Client: The site I want a nanobody to cover is a chemical patchwork. Acidic and basic side chains sit close together, with small greasy patches and polar loops between them, so a charge that suits one neighbour may offend another. The target is 2,5-diamino-6-(ribosylamino)-4(3H)-pyrimidinone 5'-phosphate reductase from Candidatus Marsarchaeota, possibly one domain of it.
Target sequence: MRPYTILNFAMTVDGKIASYTGESSISSELDKRRVHELRASVDAVVVGSNTVLVDDPRLDVRYVEGRDPLKVVVDGSLKIPLNSRLVTLYPGKLIVGCTQKADAGKVRELESRGVRLVRCGVGEHVDLPFFFEKLYELGIRRVLVEGGGELNWHLLVNGLINEVQLTVAPFIVGGKDAITPVEGKGFPYIKDGFKLRLTEVKQIGEEVILHYSVTGR
Starting nanobody: QVQLQESGGGLVQAGGSLRLSCAASGTNFSFRNFGWYRQAPGKEREFVAAIRGNGKTHYADSVKGRFTISRDNAKNTVYLQMNSLKPEDTAVYYCAVLGASRRDGDPYEYWGQGTQVTVSS

Structure prediction before any mutation:
Amino acid sequence: MRPYTILNFAMTVDGKIASYTGESSISSELDKRRVHELRASVDAVVVGSNTVLVDDPRLDVRYVEGRDPLKVVVDGSLKIPLNSRLVTLYPGKLIVGCTQKADAGKVRELESRGVRLVRCGVGEHVDLPFFFEKLYELGIRRVLVEGGGELNWHLLVNGLINEVQLTVAPFIVGGKDAITPVEGKGFPYIKDGFKLRLTEVKQIGEEVILHYSVTGR
Amino acid sequence: QVQLQESGGGLVQAGGSLRLSCAASGTNFSFRNFGWYRQAPGKEREFVAAIRGNGKTHYADSVKGRFTISRDNAKNTVYLQMNSLKPEDTAVYYCAVLGASRRDGDPYEYWGQGTQVTVSS
Repeated sequence: MRPYTILNFAMTVDGKIASYTGESSISSELDKRRVHELRASVDAVVVGSNTVLVDDPRLDVRYVEGRDPLKVVVDGSLKIPLNSRLVTLYPGKLIVGCTQKADAGKVRELESRGVRLVRCGVGEHVDLPFFFEKLYELGIRRVLVEGGGELNWHLLVNGLINEVQLTVAPFIVGGKDAITPVEGKGFPYIKDGFKLRLTEVKQIGEEVILHYSVTGR
Repeated sequence: QVQLQESGGGLVQAGGSLRLSCAASGTNFSFRNFGWYRQAPGKEREFVAAIRGNGKTHYADSVKGRFTISRDNAKNTVYLQMNSLKPEDTAVYYCAVLGASRRDGDPYEYWGQGTQVTVSS
């Protein structure tokens, strides 16, 4: 058994989540409120370690009324900084998935601060199917994934995403090196990719919100 | 709190070189994206160079081949090596941390105070 998992991101019309420099001011106030409503509707918010390193996010609920979700970081080698906001502000709500390659001293330090460590896998990468089963065992039923692109790829290839919700924002940024919502190895043919079924289209201001179900979940 | 401090600016003759430094404090910058921007009097701030957390670099066309951005993660410092300087490179140079989605609700960027570079003809 695994949580119902929603992949959520905002992108430009040309499919970028950030410019080639990594700058990502594409979110509107309306989209921000919608995302915080989504956070309040789930049991946990999941991000990859790179998102923590680059953005230092709080993953909390502000701007709307609602319950604060658990914070989950997928971090195979345990790169999360001890001074990150997730560790300093929300240690008791933070779950970190790591592998046996995680430094034992750092594991102890994080646990002493109240962080829950879950070891899943022996290699460089967290065993994501096993980790998501552990999240379910912890009572987590609904999950919001807020990236980044490598995590999104690995969740998709492991069949762990039930639904995709994306915001298409009114920008074209270009750049062959600009950052995209799903990274990773990719497929050589479009027909090899993940087929989706459109379930909802909404316009909010100058943004379009799209909901897709993932076929075969 | 994230703080950025630029240094290494000054007066230099055309054709000369300067190395700017940007020391970062208040967070771990090992994987953060950094940029250098500049602003000449009466002009808008413009992009100069960027280095992403994965080491990938990008440059404005006006500085390609003359400027090199680099980082030293052990010192939490980003550098801009500026060679073959021209009078039109005269500006206040700013270091910035780039990234952070507005969706989380915090500032998506942090800026230093700037360092003056003046290139005499």

Consultant: Both chains are numbered sequentially as shown, so these are not standard antibody numbers. Everything here is computed, not measured: a model predicts each interface, and the changes in binding come from scoring those predictions.

In the starting design, CDR1 and CDR2 cover the target's Tyr20–Thr21 loop, Leu53, Val54 and Asp177. CDR3 reaches the helix carrying Asp31, Val35 and Arg39, and the basic residues Arg62 and Arg85. That design is the first reference.

Client: Start with Asp104 in CDR3, which forms salt bridges with the target's Arg39 and Arg62. What does D104E do?

Consultant: It is inferior by the score, so Asp104 stays. Glu104 keeps both salt bridges and the contact with Pro57, but it also comes close to the target's Asp60 and Glu146. A plausible reason is that the longer acid brings its negative charge nearer to these like charges. Elsewhere, the binder's Asp106 loses its salt bridge with Arg62.

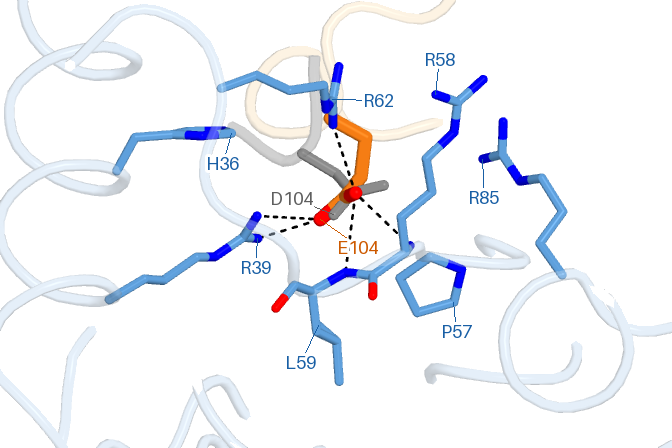
D104E, with the old side chain in gray, the new one in orange and the target's His36, Arg39, Pro57, Arg58, Leu59, Arg62 and Arg85 in blue. Each close-up shows one of several predicted models, with close polar atoms joined by dashes; the text counts only contacts that most of the models share.

Client: Tyr108, also in CDR3, only grazes the target's Glu23 and Ser25. What about Y108V?

Consultant: The predicted effect is strongly negative, and the reference is unchanged. The model finds no placement of this mutant that it can trust, so there are no new contacts to compare. The light touch made by Tyr108 does not explain so large a drop.

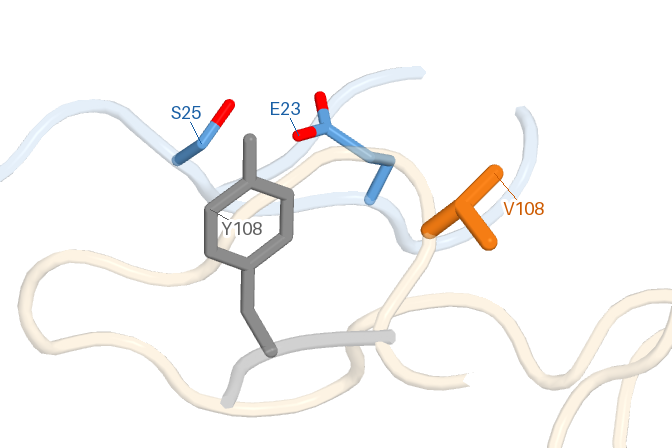
Y108V, with the mutant laid onto the earlier design's pose beside the target's Glu23 and Ser25.

Client: In CDR2, His58 touches the target's Tyr20 and hydrogen-bonds to Asp177. How does H58Y fare?

Consultant: It ranks higher and becomes the new reference. Tyr58 keeps the contact with Tyr20 and the hydrogen bond to Asp177, so the contacts at this position barely distinguish the two. The larger aromatic side chain may simply cover Tyr20 better, but that is an inference.

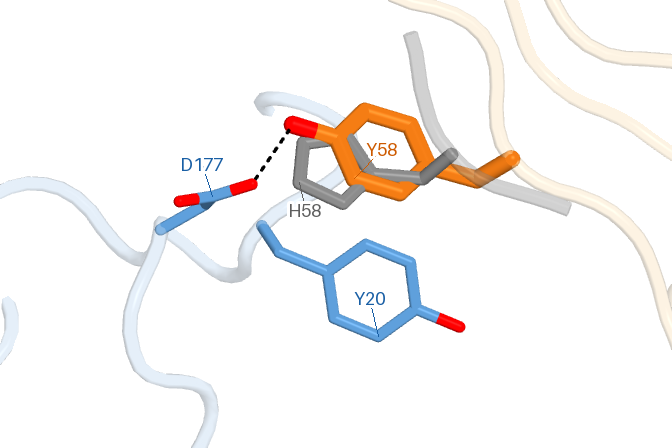
H58Y beside the target's Tyr20 and Asp177.

Client: Asp177 is acidic. Does a basic residue work there, as in Y58R?

Consultant: Y58R is predicted to weaken binding greatly, so Tyr58 stays. Opposite charges look attractive on paper, yet the model cannot settle this mutant into a reliable pose. With no dependable contacts for Arg58, the cause stays open. What is clear is that a nearby acid does not guarantee a gain from a positive charge.

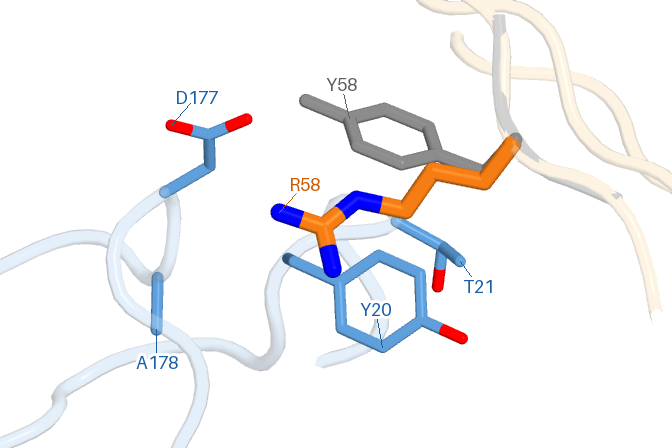
Y58R, with the mutant laid onto the earlier design's pose near the target's Tyr20, Thr21, Asp177 and Ala178.

Client: Arg103 in CDR3 pairs with the target's Asp31 and hydrogen-bonds to Asn8, but it also lies near Arg34. What happens with R103Y?

Consultant: This substitution is predicted to strengthen binding, and Tyr103 joins the reference. The salt bridge and the hydrogen bond to Asn8 disappear. In their place, Tyr103 rests against the target's Lys32, Val35 and Glu146, while its backbone still hydrogen-bonds to His36. The broad aromatic side chain probably suits this mixed surface, and the crowding with Arg34 is gone.

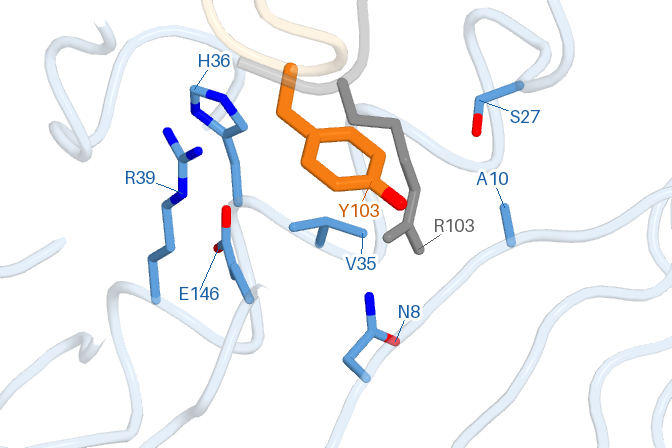
R103Y beside the target's Asn8, Ala10, Ser27, Val35, His36, Arg39 and Glu146.

Client: Is polarity enough at that position? Consider Y103N.

Consultant: By the score it is inferior, and Tyr103 remains. Asn103 still touches Val35 and keeps the backbone hydrogen bond to His36, but it no longer reaches Lys32 or Glu146. The likely cost is the loss of the larger aromatic surface.

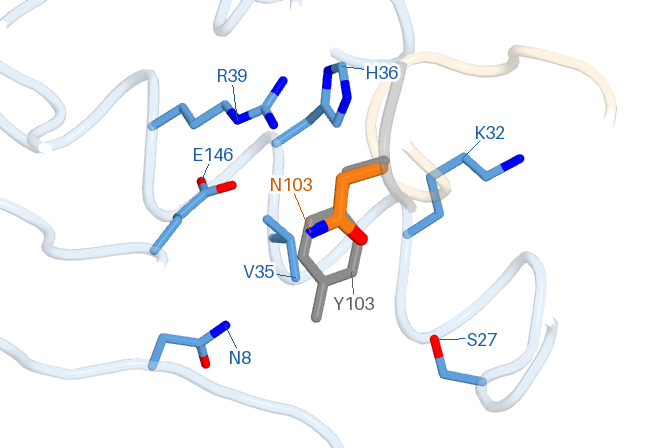
Y103N beside the target's Asn8, Ser27, Lys32, Val35, His36, Arg39 and Glu146.

Client: Back in CDR2, Arg52 touches the target's Thr21 and Ile179, and its side chain hydrogen-bonds to the backbone of Tyr20 and Asp177. And R52Q?

Consultant: The mutant ranks far lower, so Arg52 is retained. Gln52 makes only glancing contact with Thr21, Gly22, Val54 and Ile179, and both hydrogen bonds to the target's backbone are lost. The shorter, uncharged side chain seems a poor substitute. The damage also spreads: the binder's Lys56 loses its salt bridge with Asp177, and Arg32 loses its hold on Val54.

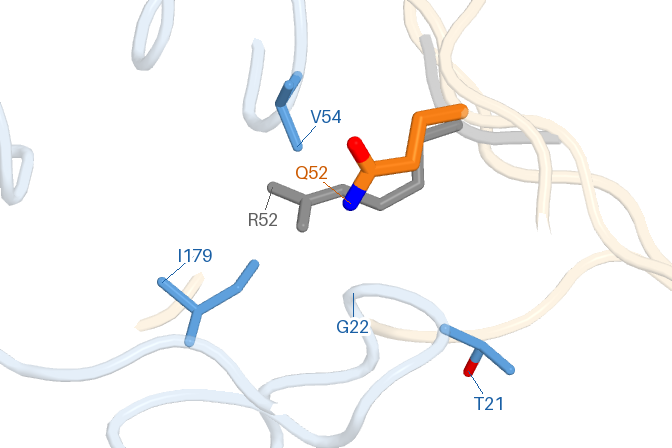
R52Q, with the old binder laid onto the new pose near the target's Thr21, Gly22, Val54 and Ile179.

Client: Toward the end of CDR3, Glu109 sits close to the target's Glu23. What is the effect of E109T?

Consultant: It is predicted to boost binding, and Thr109 enters the reference. Thr109 itself hardly touches Glu23, so the gain probably owes more to removing two neighbouring negative charges than to any new grip. The binder's Leu98 also picks up contact with Thr21.

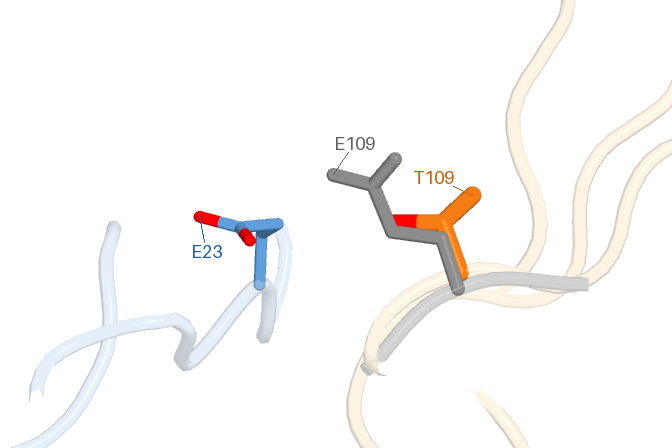
E109T beside the target's Glu23.

Client: Return to Arg52, which in this reference hydrogen-bonds to the backbone of Tyr20 and touches Thr21 and Ile179. Can a flexible hydrophobic side chain serve, as in R52M?

Consultant: R52M is predicted to diminish binding severely; the reference keeps Arg52. Met52 does find contact, against the target's Gly22 and Val54, but it cannot replace the hydrogen bond to Tyr20's backbone. That missing polar anchor is a reasonable explanation. Several CDR3 contacts also vanish, including Ser101 with Asp55 and Arg102 with Ser27.

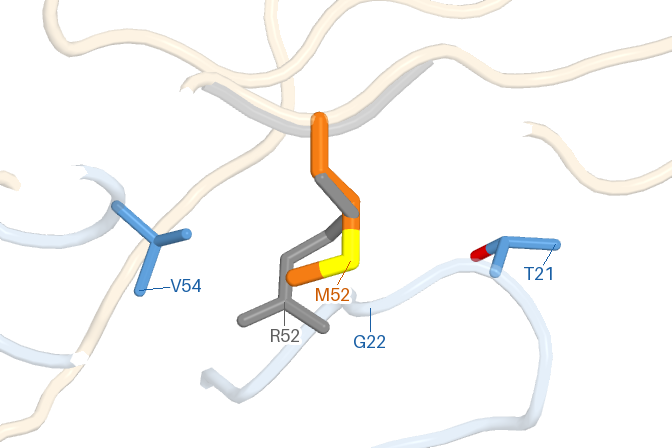
R52M, with the old binder laid onto the new pose near the target's Thr21, Gly22 and Val54.

Client: Does Tyr58 need its polar group, or would a greasy side chain do? Take Y58L.

Consultant: The predicted effect is negative, and large, so Tyr58 is kept. Leu58 still lies against Tyr20 but loses Asp177 altogether, as a side chain unable to hydrogen-bond would. The neighbouring loops shift too: the binder's Arg32 lets go of Val54, while Phe31 and Asn28 gain contacts around Asp56.

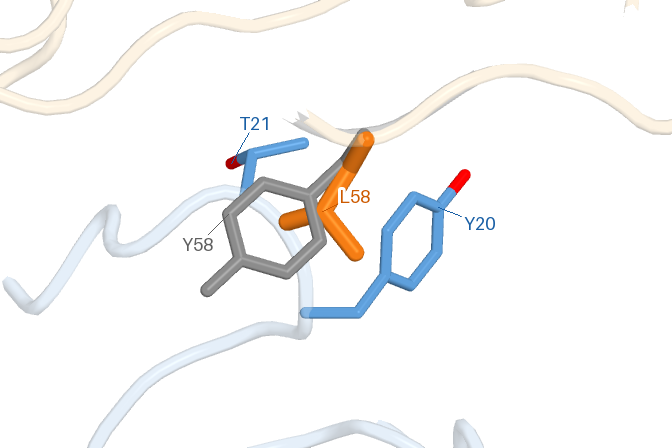
Y58L, with the old binder laid onto the new pose near the target's Tyr20 and Thr21.

Client: Then Y58S, which is polar but small?

Consultant: This one ranks lower as well, though the drop is less severe than with Leu58, and the reference stands. Ser58 touches Tyr20 but makes no contact with Asp177. It can form hydrogen bonds in principle, so its small size is the likelier limitation.

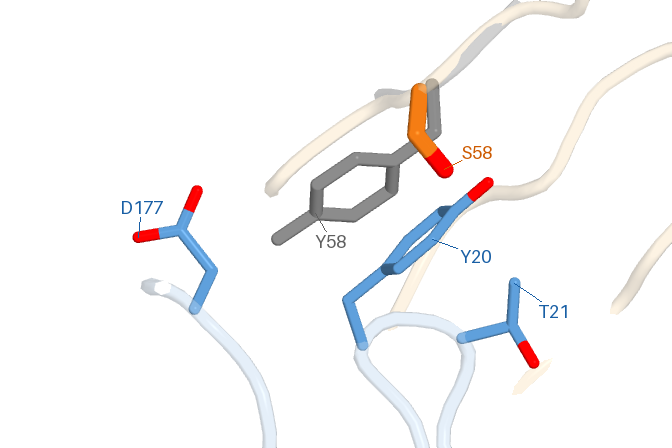
Y58S beside the target's Tyr20, Thr21 and Asp177.

Client: In the current reference, Tyr108 is busier: it touches the target's Ser24 and Ser25 and hydrogen-bonds to Lys32 and to Ser27's backbone. What does Y108A cost?

Consultant: Almost nothing: the mutant scores about level with the reference, and Tyr108 is kept. Ala108 merely brushes Ser25, but the binder's Arg102 gains a hydrogen bond to Ser24's backbone and Tyr103 gains one to Ser27. Those may compensate. The result sits awkwardly beside the steep drop for Y108V, which was tried in an earlier reference, and the contacts do not resolve the difference.

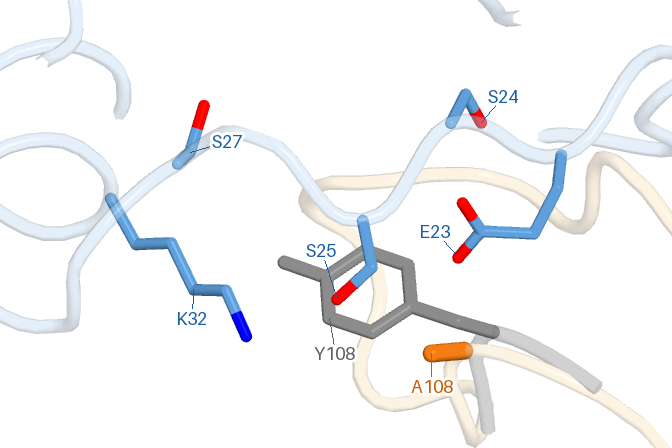
Y108A beside the target's Glu23, Ser24, Ser25, Ser27 and Lys32.

Client: Ala100 in CDR3 lightly touches the target's Ser24 and Asp55. Does A100N change anything?

Consultant: No clear change is predicted, so Ala100 stays in place. Asn100 still grazes Ser24 but no longer meets Asp55. The added polar group finds no new partner, which fits a neutral result.

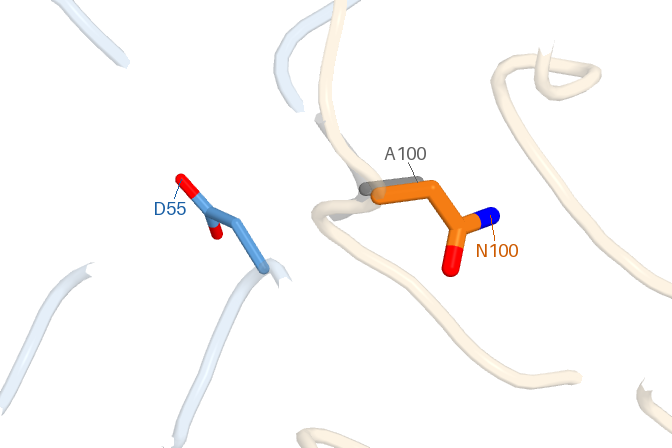
A100N beside the target's Asp55.

Client: Asp106 in CDR3 forms a salt bridge with the target's Arg85. Could an aromatic ring lie against that arginine instead, as in D106F?

Consultant: The score puts D106F below the reference, which keeps Asp106. Phe106 does contact Arg58 and Arg85, and the binder's Tyr110 gains a hydrogen bond to Arg85. Even so, an uncharged ring cannot replace the salt bridge, which is probably the main loss. Ser101 and Arg102 also lose contacts, with Asp55 and Ser27.

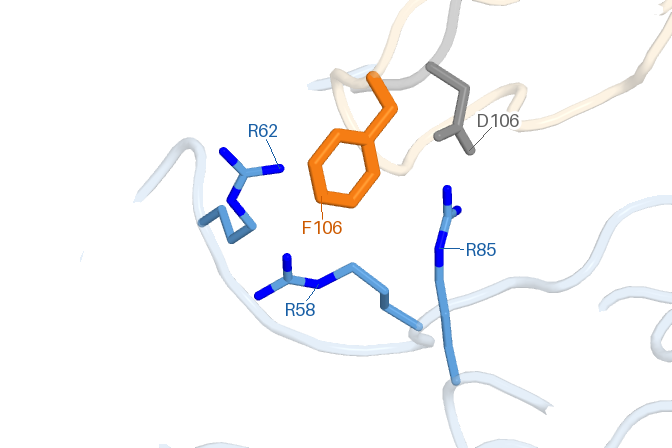
D106F beside the target's Arg58, Arg62 and Arg85.

Client: With Thr109 facing Glu23, would a positive charge do more? Consider T109R.

Consultant: It is predicted to weaken binding, and Thr109 remains. Despite the opposite charge, Arg109 makes no steady contact with the target. A long, charged side chain without a settled partner likely brings little benefit here.

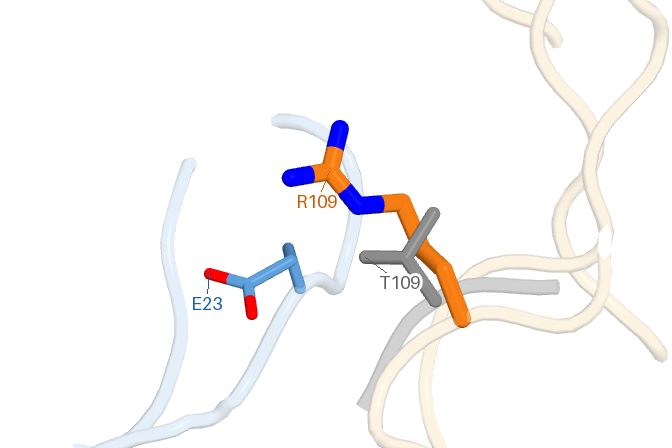
T109R beside the target's Glu23.

Client: Which design stands as the best overall, then?

Consultant: The one combining H58Y + R103Y + E109T. It ranks far higher than the starting design, and its interface is predicted with confidence. Whether it binds in reality is unknown.
Final nanobody: QVQLQESGGGLVQAGGSLRLSCAASGTNFSFRNFGWYRQAPGKEREFVAAIRGNGKTYYADSVKGRFTISRDNAKNTVYLQMNSLKPEDTAVYYCAVLGASRYDGDPYTYWGQGTQVTVSS

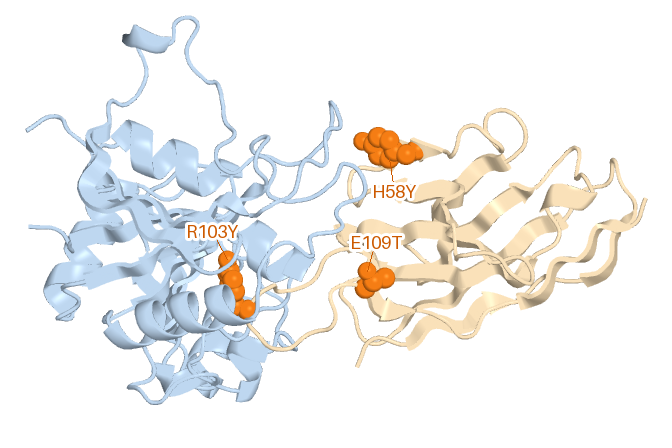
The whole final complex, with the target in pale blue, the binder in pale orange and the side chains that differ from the start as orange spheres.

Client: What does this target want from a binder?

Consultant: The predictions favor a side chain at 58 that is both aromatic and able to hydrogen-bond, because it must serve Tyr20 and Asp177 together. Tyr outranks His, Ser, Leu and Arg there. Position 52 wants Arg, whose side chain hydrogen-bonds to the target's backbone at Tyr20; neither Gln nor Met stands in for it.

In CDR3, position 103 favors Tyr against Lys32 and Val35, over both Arg and Asn. The target's basic residues call for acids of the right length: Asp104 for Arg39, where Glu is inferior, and Asp106 for Arg85, where Phe falls short. Near Glu23, position 109 is best small and neutral, since Glu and Arg both rank lower than Thr.

Position 100 appears tolerant. Position 108 is less certain, because Ala is neutral while Val, in an earlier reference, is far worse.

The things to avoid are a negative charge beside the target's acids, and the assumption that a positive charge near an acid must help: Y58R and T109R both rank lower. Some mutants also disturb contacts far from the substitution, so these single-residue explanations remain inferences.